Client: What are we starting from, and how does it sit on the target?

Consultant: The target is a Knr4/Smi1-like domain-containing protein from Bacteroidota. The design is a 69-residue minibinder with three helices, and it has no reliably predicted position on the target. All structures and outcomes here come from computation, and none has been checked by experiment.

Client: These are the sequences, and every substitution I ask about is in the binder.

Target: MIIELCVVLTYLGHFKYQLNFDLTPMSSFRPSTKGIEELRNFFFQKKIELHPCNSIDITNIEEKFNIVLPQAYKDFLLTMGRDAGAFMRGSSVFYPDILNLQTWANGLLKENGFTVLPLNSFVFWMHQGYQLAFFSLKEGENPPVYFFSEGRGQRDFVKIENSLSDFFVNQLKISGF

Starting design: MKIEEFVEKFKEIQKEYGGPPIIGNPDFSNPEDVVKFVERFLKRYEKLKSEGSEEFAKKVKKLYKEYKA

This is the structural model for those sequences.
């Protein structure tokens, strides 16, 4: 009878039994995508607090759009999908903003004379209302990243990264952390 | 404010709130292009109101008002 109470209390949000209250500095979630794991470890060493999505948030995205997200994107969301401090602060890339990006991206493209995104596209990032990035839902679990920017006479989407994880790693490199 | 100072201050705001290498940036060697870019951004922001851009938009709007003053 007493054993059940200890297990329940442990599940109610205290690692009291394992820890001296502040000794779990790294999330138990380990990203399977190497580049995302590297980002998590870097921010942990810099003492940057990351705010992940949970599985419900991922389900909400997948149900809203009737899709299955690639693993690299789920790893990003489960690592820092709600907030990453100053990292990417000027971009629309965090939950819940990401729920609006398809609508905002289509608006930008329409203003620039495009009609639609390619079939199976998912816009995961926009920057300040004039740039967007997307991947194909049909190009694997760590898909290439395609890009559009207003103001450069761009007529086609350009592949800017060979993988989604490389996109996020490159964001770190250019951000001056 | 002179246009050259406006451009430099806008670059500083953009750096603070920057994302990836931005292939679509205005031509910073052409200050008039930067002014037009800012005007277009502020007009679009009023329509779309992205939460991710709110603080950037406030700073850019303040800078633009100072330039036009």
């Amino acid at each position: 009878m007493i054993i059940e109470l200890c297990v329940v209390l442990t599940y109610l949000g205290h690692f009291k039994y394992q820890l001296n209250f502040d000794l779990t500095p790294m999330s138990s979630f380990r990203p399977s995508t190497k580049g995302i794991e590297e980002l998590r470890n870097f921010f942990f060493q810099k003492k940057i607090e990351l705010h992940p999505c949970n599985s419900i948030d991922i389900t909400n995205i997948e149900e809203k759009f009737n899709i299955v997200l690639p693993q690299a994107y789920k790893d990003f969301l489960l690592t820092m999908g709600r907030d990453a401090g100053a990292f990417m602060r000027g971009s629309s890339v965090f939950y819940p903003d990401i729920l609006n990006l398809q609508t905002w991206a289509n608006g930008l493209l329409k203003e620039n004379g495009f009609t639609v995104l390619p079939l199976n596209s998912f816009v995961f990032w926009m920057h300040q209302g004039y740039q967007l990035a997307f991947f194909s839902l049909k190009e694997g679990e760590n898909p290439p990243v395609y890009f559009f920017s207003e103001g450069r006479g761009q007529r086609d989407f350009v592949k800017i990264e060979n993988s989604l994880s490389d996109f996020f790693v490159n964001q770190l490199k250019i951000s001056g952390f | 404010m002179k246009i050259e100072e406006f451009v430099e201050k806008f670059k500083e705001i953009q750096k603070e709130y920057g994302g990836p290498p931005i292939i679509g940036n205005p031509d910073f060697s052409n200050p008039e292009d930067v002014v037009k870019f800012v005007e277009r951004f502020l007009k679009r922001y009023e329509k779309l109101k992205s939460e991710g851009s709110e603080e950037f938009a406030k700073k850019v709007k303040k800078l633009y008002k100072e330039y036009k003053a």

What happens with P21L and F41Y?

Consultant: Predicted binding is reduced. P21 lies in the loop after helix 1, and F41 in helix 2. Neither design docks convincingly, so contacts offer no explanation.

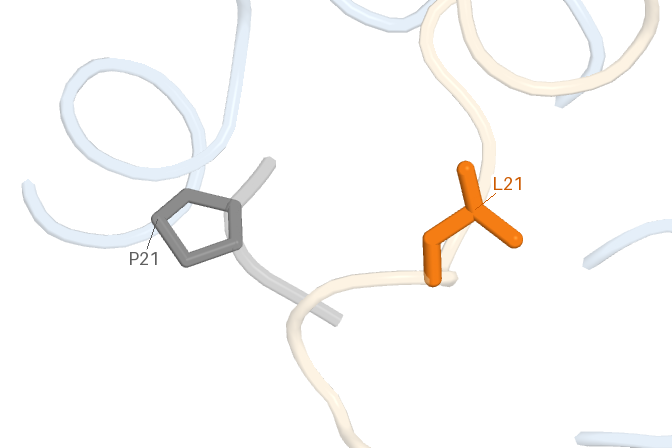
P21L with the old binder overlaid on the new pose; close-ups show old side chains in gray, new ones in orange and target residues in blue, though none is near enough here. Dashes in these pictures mark polar contacts in a single prediction; the description keeps to bonds found in a majority of the models.

Client: And E16S with R44T?

Consultant: Computed binding goes down. The mutant removes a negative charge from helix 1 and a positive one from helix 2, but its placement remains too uncertain to say which matters.

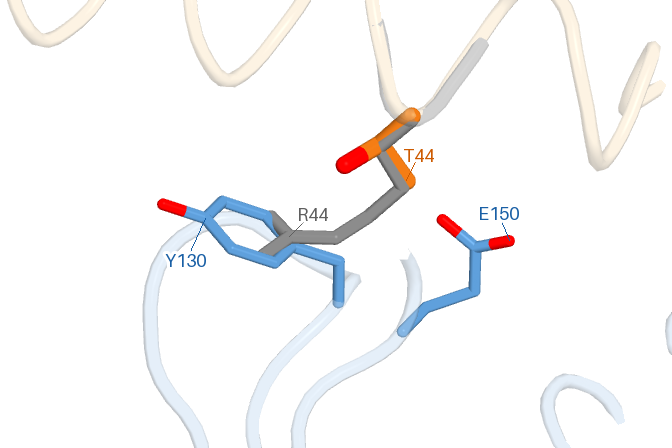
R44T with target Y130 and E150, the old binder overlaid on the new pose.

Client: What about Y17V?

Consultant: The predicted effect is negative. A small branched side chain replaces an aromatic ring in helix 1, again without a dependable binding mode to interpret.

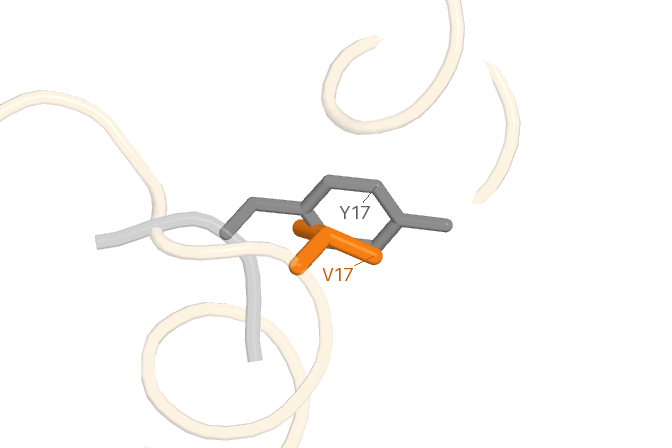
Y17V with the old binder overlaid on the new pose and no target residue close enough to draw.

Client: What does L48Q do?

Consultant: Predicted binding is greatly improved, and this mutant becomes the current lead. The binder now has a defined position, with Q48 in helix 2 lying against target W104. Glutamine can cover an aromatic ring while leaving a polar tip available to water, which may suit this spot, though that contact hardly explains so large a change.

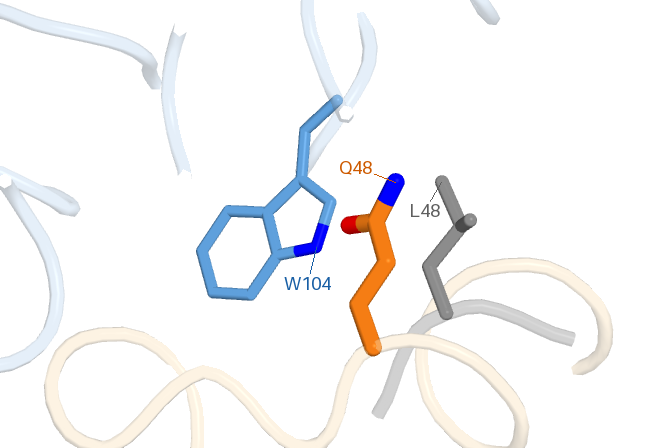
L48Q beside target W104.

Client: Suppose we add F37L and R44F, both in helix 2.

Consultant: The modelled interface deteriorates sharply. In the current lead, R44 forms salt bridges with target E111 and E150 and hydrogen-bonds to the backbone of target G129. Phenylalanine can do neither and rests against target W104 as the binder shifts. L37 keeps the old contact with target Y130, so I suspect the arginine's loss, although the substitutions are not separated.

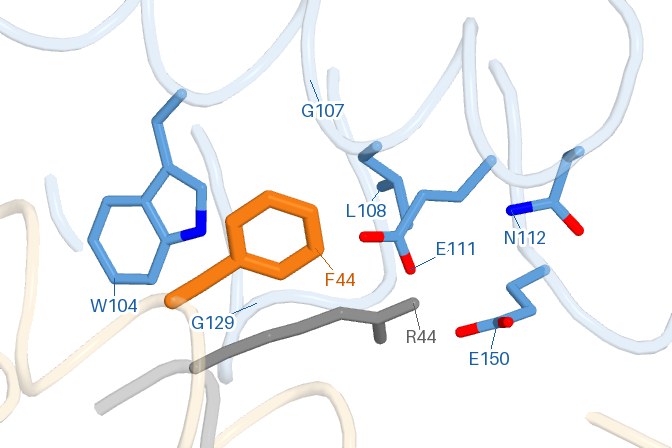
R44F among target W104, E111, G129 and E150.

Client: How does Y17V fare together with I23E?

Consultant: Computed binding goes up, and both substitutions are carried forward. Y17 lies against target R89, whereas V17 only grazes it. In the loop, I23 has no consistent partner, but E23 meets target F147. Nearby, binder P20 and I22 gain contacts with target I174 and W125, and the G18 backbone hydrogen-bonds to target Q128. The loop seems better seated. Y17V alone is unfavorable in the starting design, but that different background cannot settle the credit here.

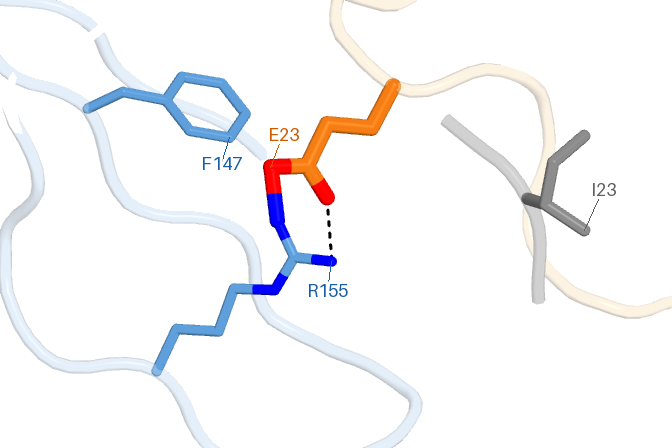
I23E near target F147 and R155, the old binder overlaid on the new pose.

Client: What about F37K with E51H?

Consultant: The predicted effect is strongly negative, and the binder no longer has a reliable placement. In the current lead, F37 sits against target Y130, while E51, in the loop after helix 2, touches target P96 and hydrogen-bonds through its backbone to target D97. Disturbing either site could be responsible.

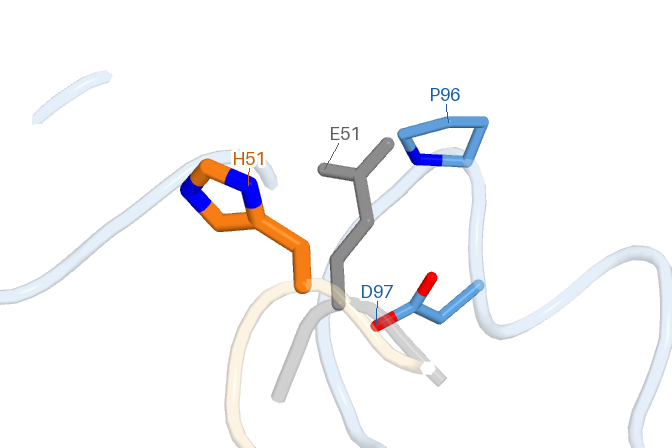
E51H with target P96 and D97.

Client: And R44Y?

Consultant: Computed binding falls a long way. Tyrosine reaches target W104 and hydrogen-bonds to target E111, but the salt bridges and the bond to target G129 disappear, as does binder E51's contact with target P96. A neutral hydroxyl appears to be a poor substitute for a positive charge between glutamates.

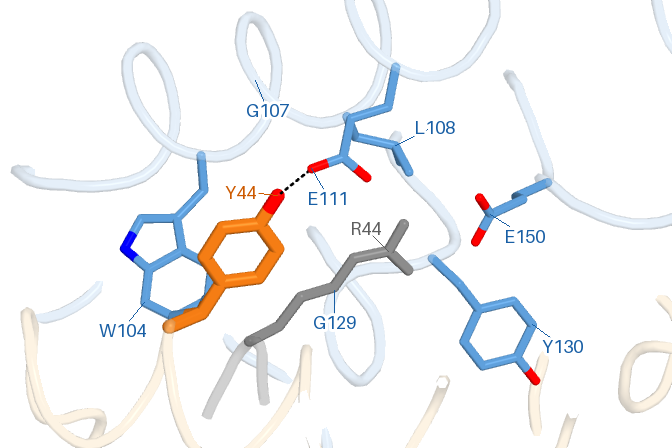
R44Y among target W104, E111, G129 and E150.

Client: What comes of R44Q with S53V?

Consultant: Predicted binding is severely reduced, and the docking becomes uncertain. S53, in the loop before helix 3, only brushes target G90 in the current lead, so removing R44's charged contacts is the likelier cause.

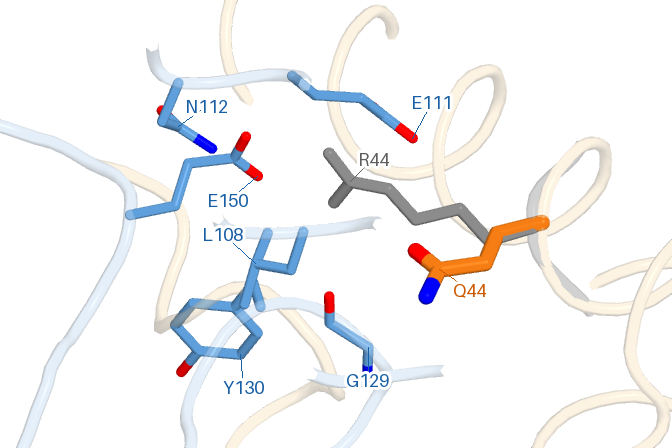
R44Q near target E111, G129 and E150, the mutant overlaid on the earlier design's pose.

Client: What does F56G do in helix 3?

Consultant: The modelled interface deteriorates badly. F56 rests against target Q128, while glycine makes no lasting contact, and binder G18 loses its hydrogen bond to that same glutamine. The ring probably helps hold this region together, and glycine may also loosen the helix.

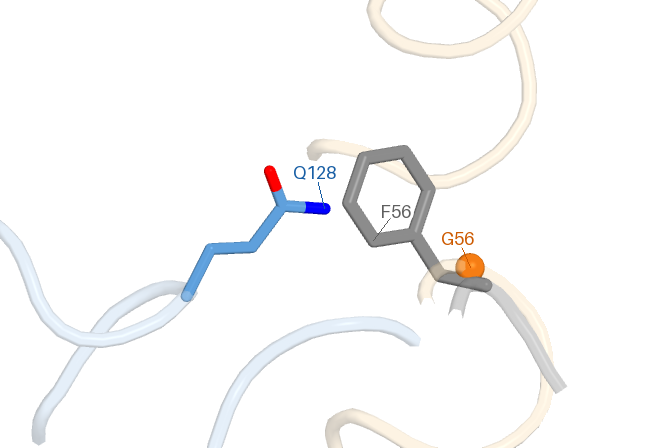
F56G beside target Q128.

Client: And R44Q by itself?

Consultant: The predicted effect is again strongly negative, with no trustworthy placement, so this substitution is damaging even without S53V. Glutamine can donate hydrogen bonds but is shorter and uncharged. Like the aromatic replacements, it suggests that the target's acidic patch needs arginine's charge and reach.

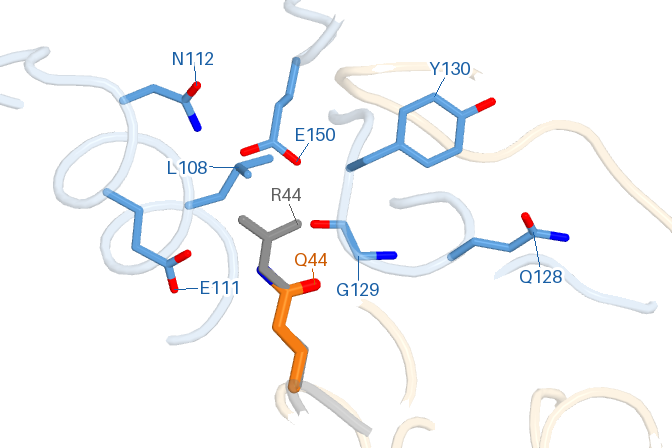
R44Q near target E111, Q128, G129 and E150, the mutant overlaid on the earlier design's pose.

Client: How about N25G and F37H?

Consultant: Predicted binding is improved, making this mutant the current lead. H37 keeps a ring against target Y130, which loop position 25 only skims as either residue. The new feature is a hydrogen bond from the backbone of binder E23 to target Q131. Glycine might let the loop settle, or the more polar histidine might fit better; the pair doesn't tell us which.

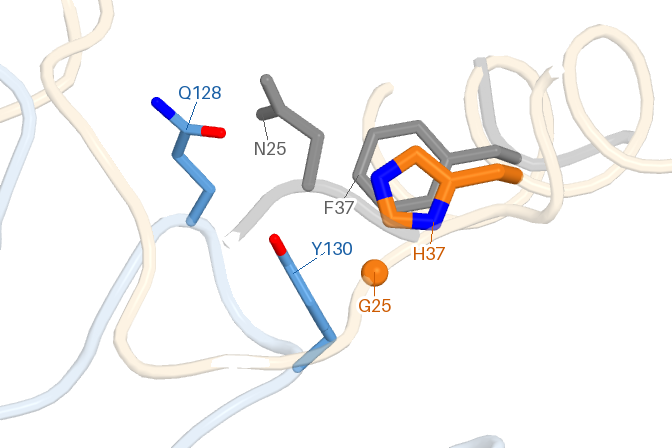
F37H and N25G with target Q128 and Y130.

Client: What happens with E51K and E55I?

Consultant: Predicted binding is essentially unchanged, so the current lead stays. K51 loses the contact with target P96 but keeps the backbone bond to target D97, which needs no particular side chain. In helix 3, I55 gives up only a glancing touch on target R89.

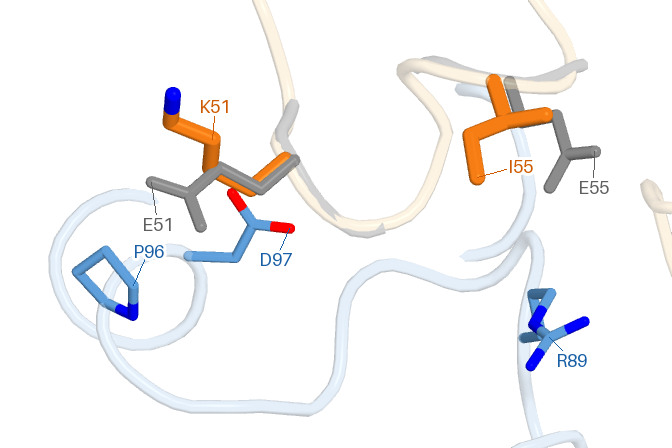
E51K and E55I with target R89, P96 and D97.

Client: And E23L with H37R?

Consultant: Computed binding drops steeply. L23 lies against target F147, and its backbone bonds to target R152 instead of Q131; binder G25 also bonds to that arginine. R37 leaves target Y130 for E150. Either the rearranged loop or the missing ring could account for the decline.

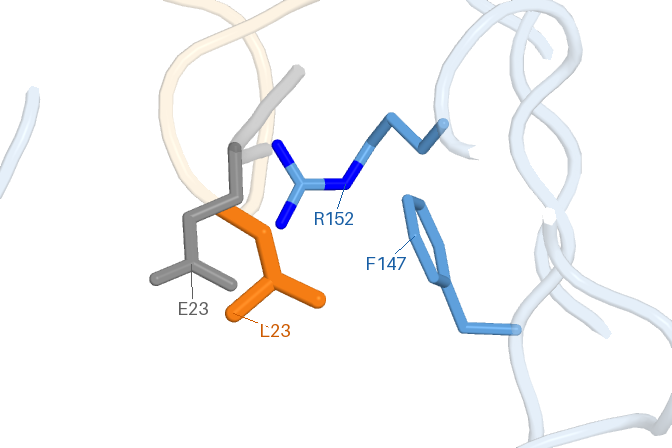
E23L with target F147 and R152.

Client: What about Q14E in helix 1?

Consultant: The predicted effect is neutral. Q14 hydrogen-bonds to target Q128, whereas glutamate scarcely reaches it, so that bond looks dispensable.

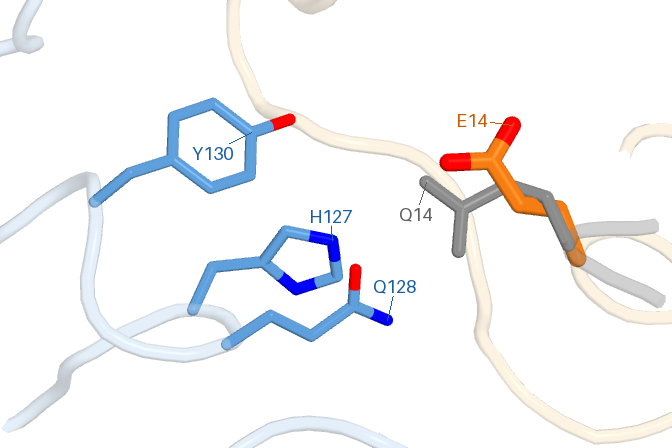
Q14E near target H127, Q128 and Y130.

Client: How do P20L and I22V fare?

Consultant: Computed binding holds about level. L20 covers target I174 and S175 as proline does. V22 keeps isoleucine's contacts with target W125, F147, I160 and F167, plus the backbone bond to target Q131. This hydrophobic patch seems to accept either branched side chain. Extra loop contacts, including binder P21 against target H127, bring no net gain.

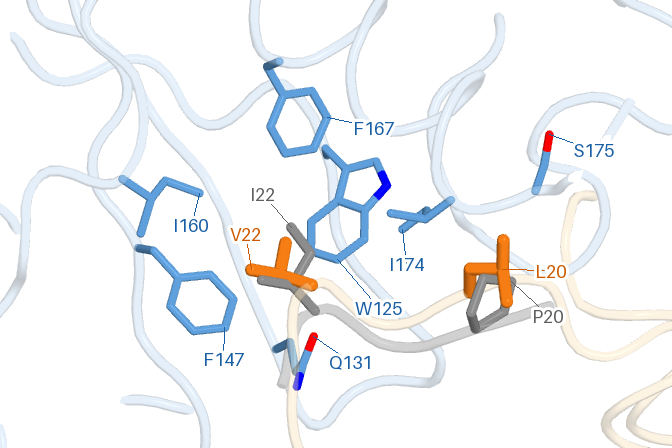
I22V and P20L with target W125, Q131, F147, I160, F167, I174 and S175.

Client: And F41Q with S53V?

Consultant: The modelled interface is about as good as before. Q41 largely gives up phenylalanine's contact with target Q128. However, V53 moves from serine's light touch to firmer contact with target S91 and Q128, and binder Y45 also engages that glutamine. These gains may offset the loss.

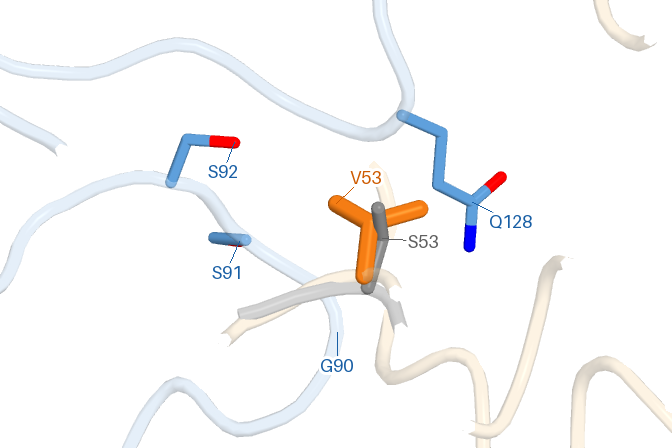
S53V with target G90, S91, S92 and Q128.

Client: What about F41M with E51Q?

Consultant: Predicted binding is effectively unchanged. Methionine replaces the ring against target Q128, and Q51 preserves the contacts with target P96 and D97, so both look like workable stand-ins. Binder G25 gains a backbone bond to target E150, while binder Q14 and I22 lose their contacts with target Q128 and I160, respectively.

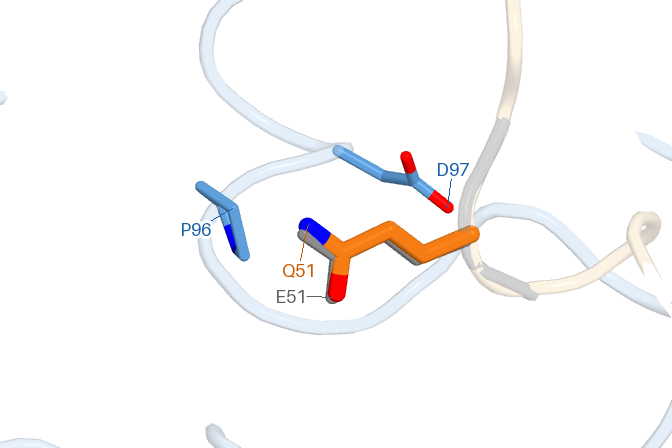
E51Q with target P96 and D97.

Client: Which design comes out best overall?

Consultant: The one carrying L48Q, Y17V, I23E, N25G and F37H. Its predicted binding is greatly improved over the start, and its interface is modelled with confidence.

Final design: MKIEEFVEKFKEIQKEVGGPPIEGGPDFSNPEDVVKHVERFLKRYEKQKSEGSEEFAKKVKKLYKEYKA

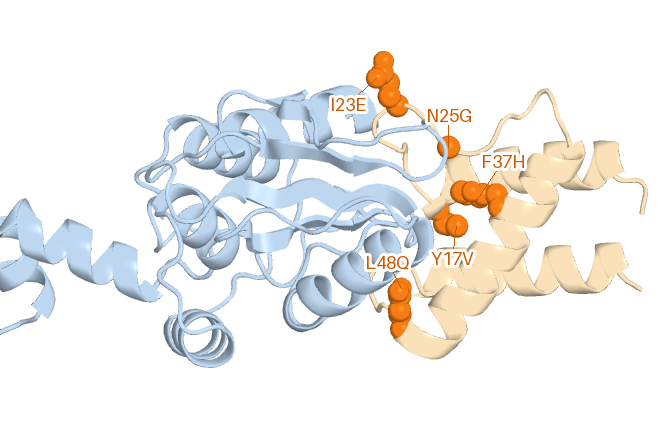
The final complex, with the target pale blue, the binder pale orange and side chains that differ from the start as orange spheres.

Client: So what does this target want from a binder?

Consultant: The predictions favor arginine at binder position 44, pairing with target E111 and E150, with binder R40 also engaging the latter. They favor glutamine over leucine at 48, against target W104, and a bulky residue such as F56 against target Q128. Binder position 22 suits a branched hydrophobic side chain on the patch around target W125 and F147. A ring at 37 beside target Y130 looks preferable, though it is never varied alone, and V17, E23, G25 and H37 are supported only in their pairs.

Backbone hydrogen bonds also carry the modelled interface, from binder I22 and E23 to target Q131 and from binder E51 and G52 to target D97. Binder positions 14, 20, 41, 51, 53 and 55 tolerate some variation. The predictions argue against neutral replacements for R44, glycine at 56, and the combinations F37K with E51H and E23L with H37R.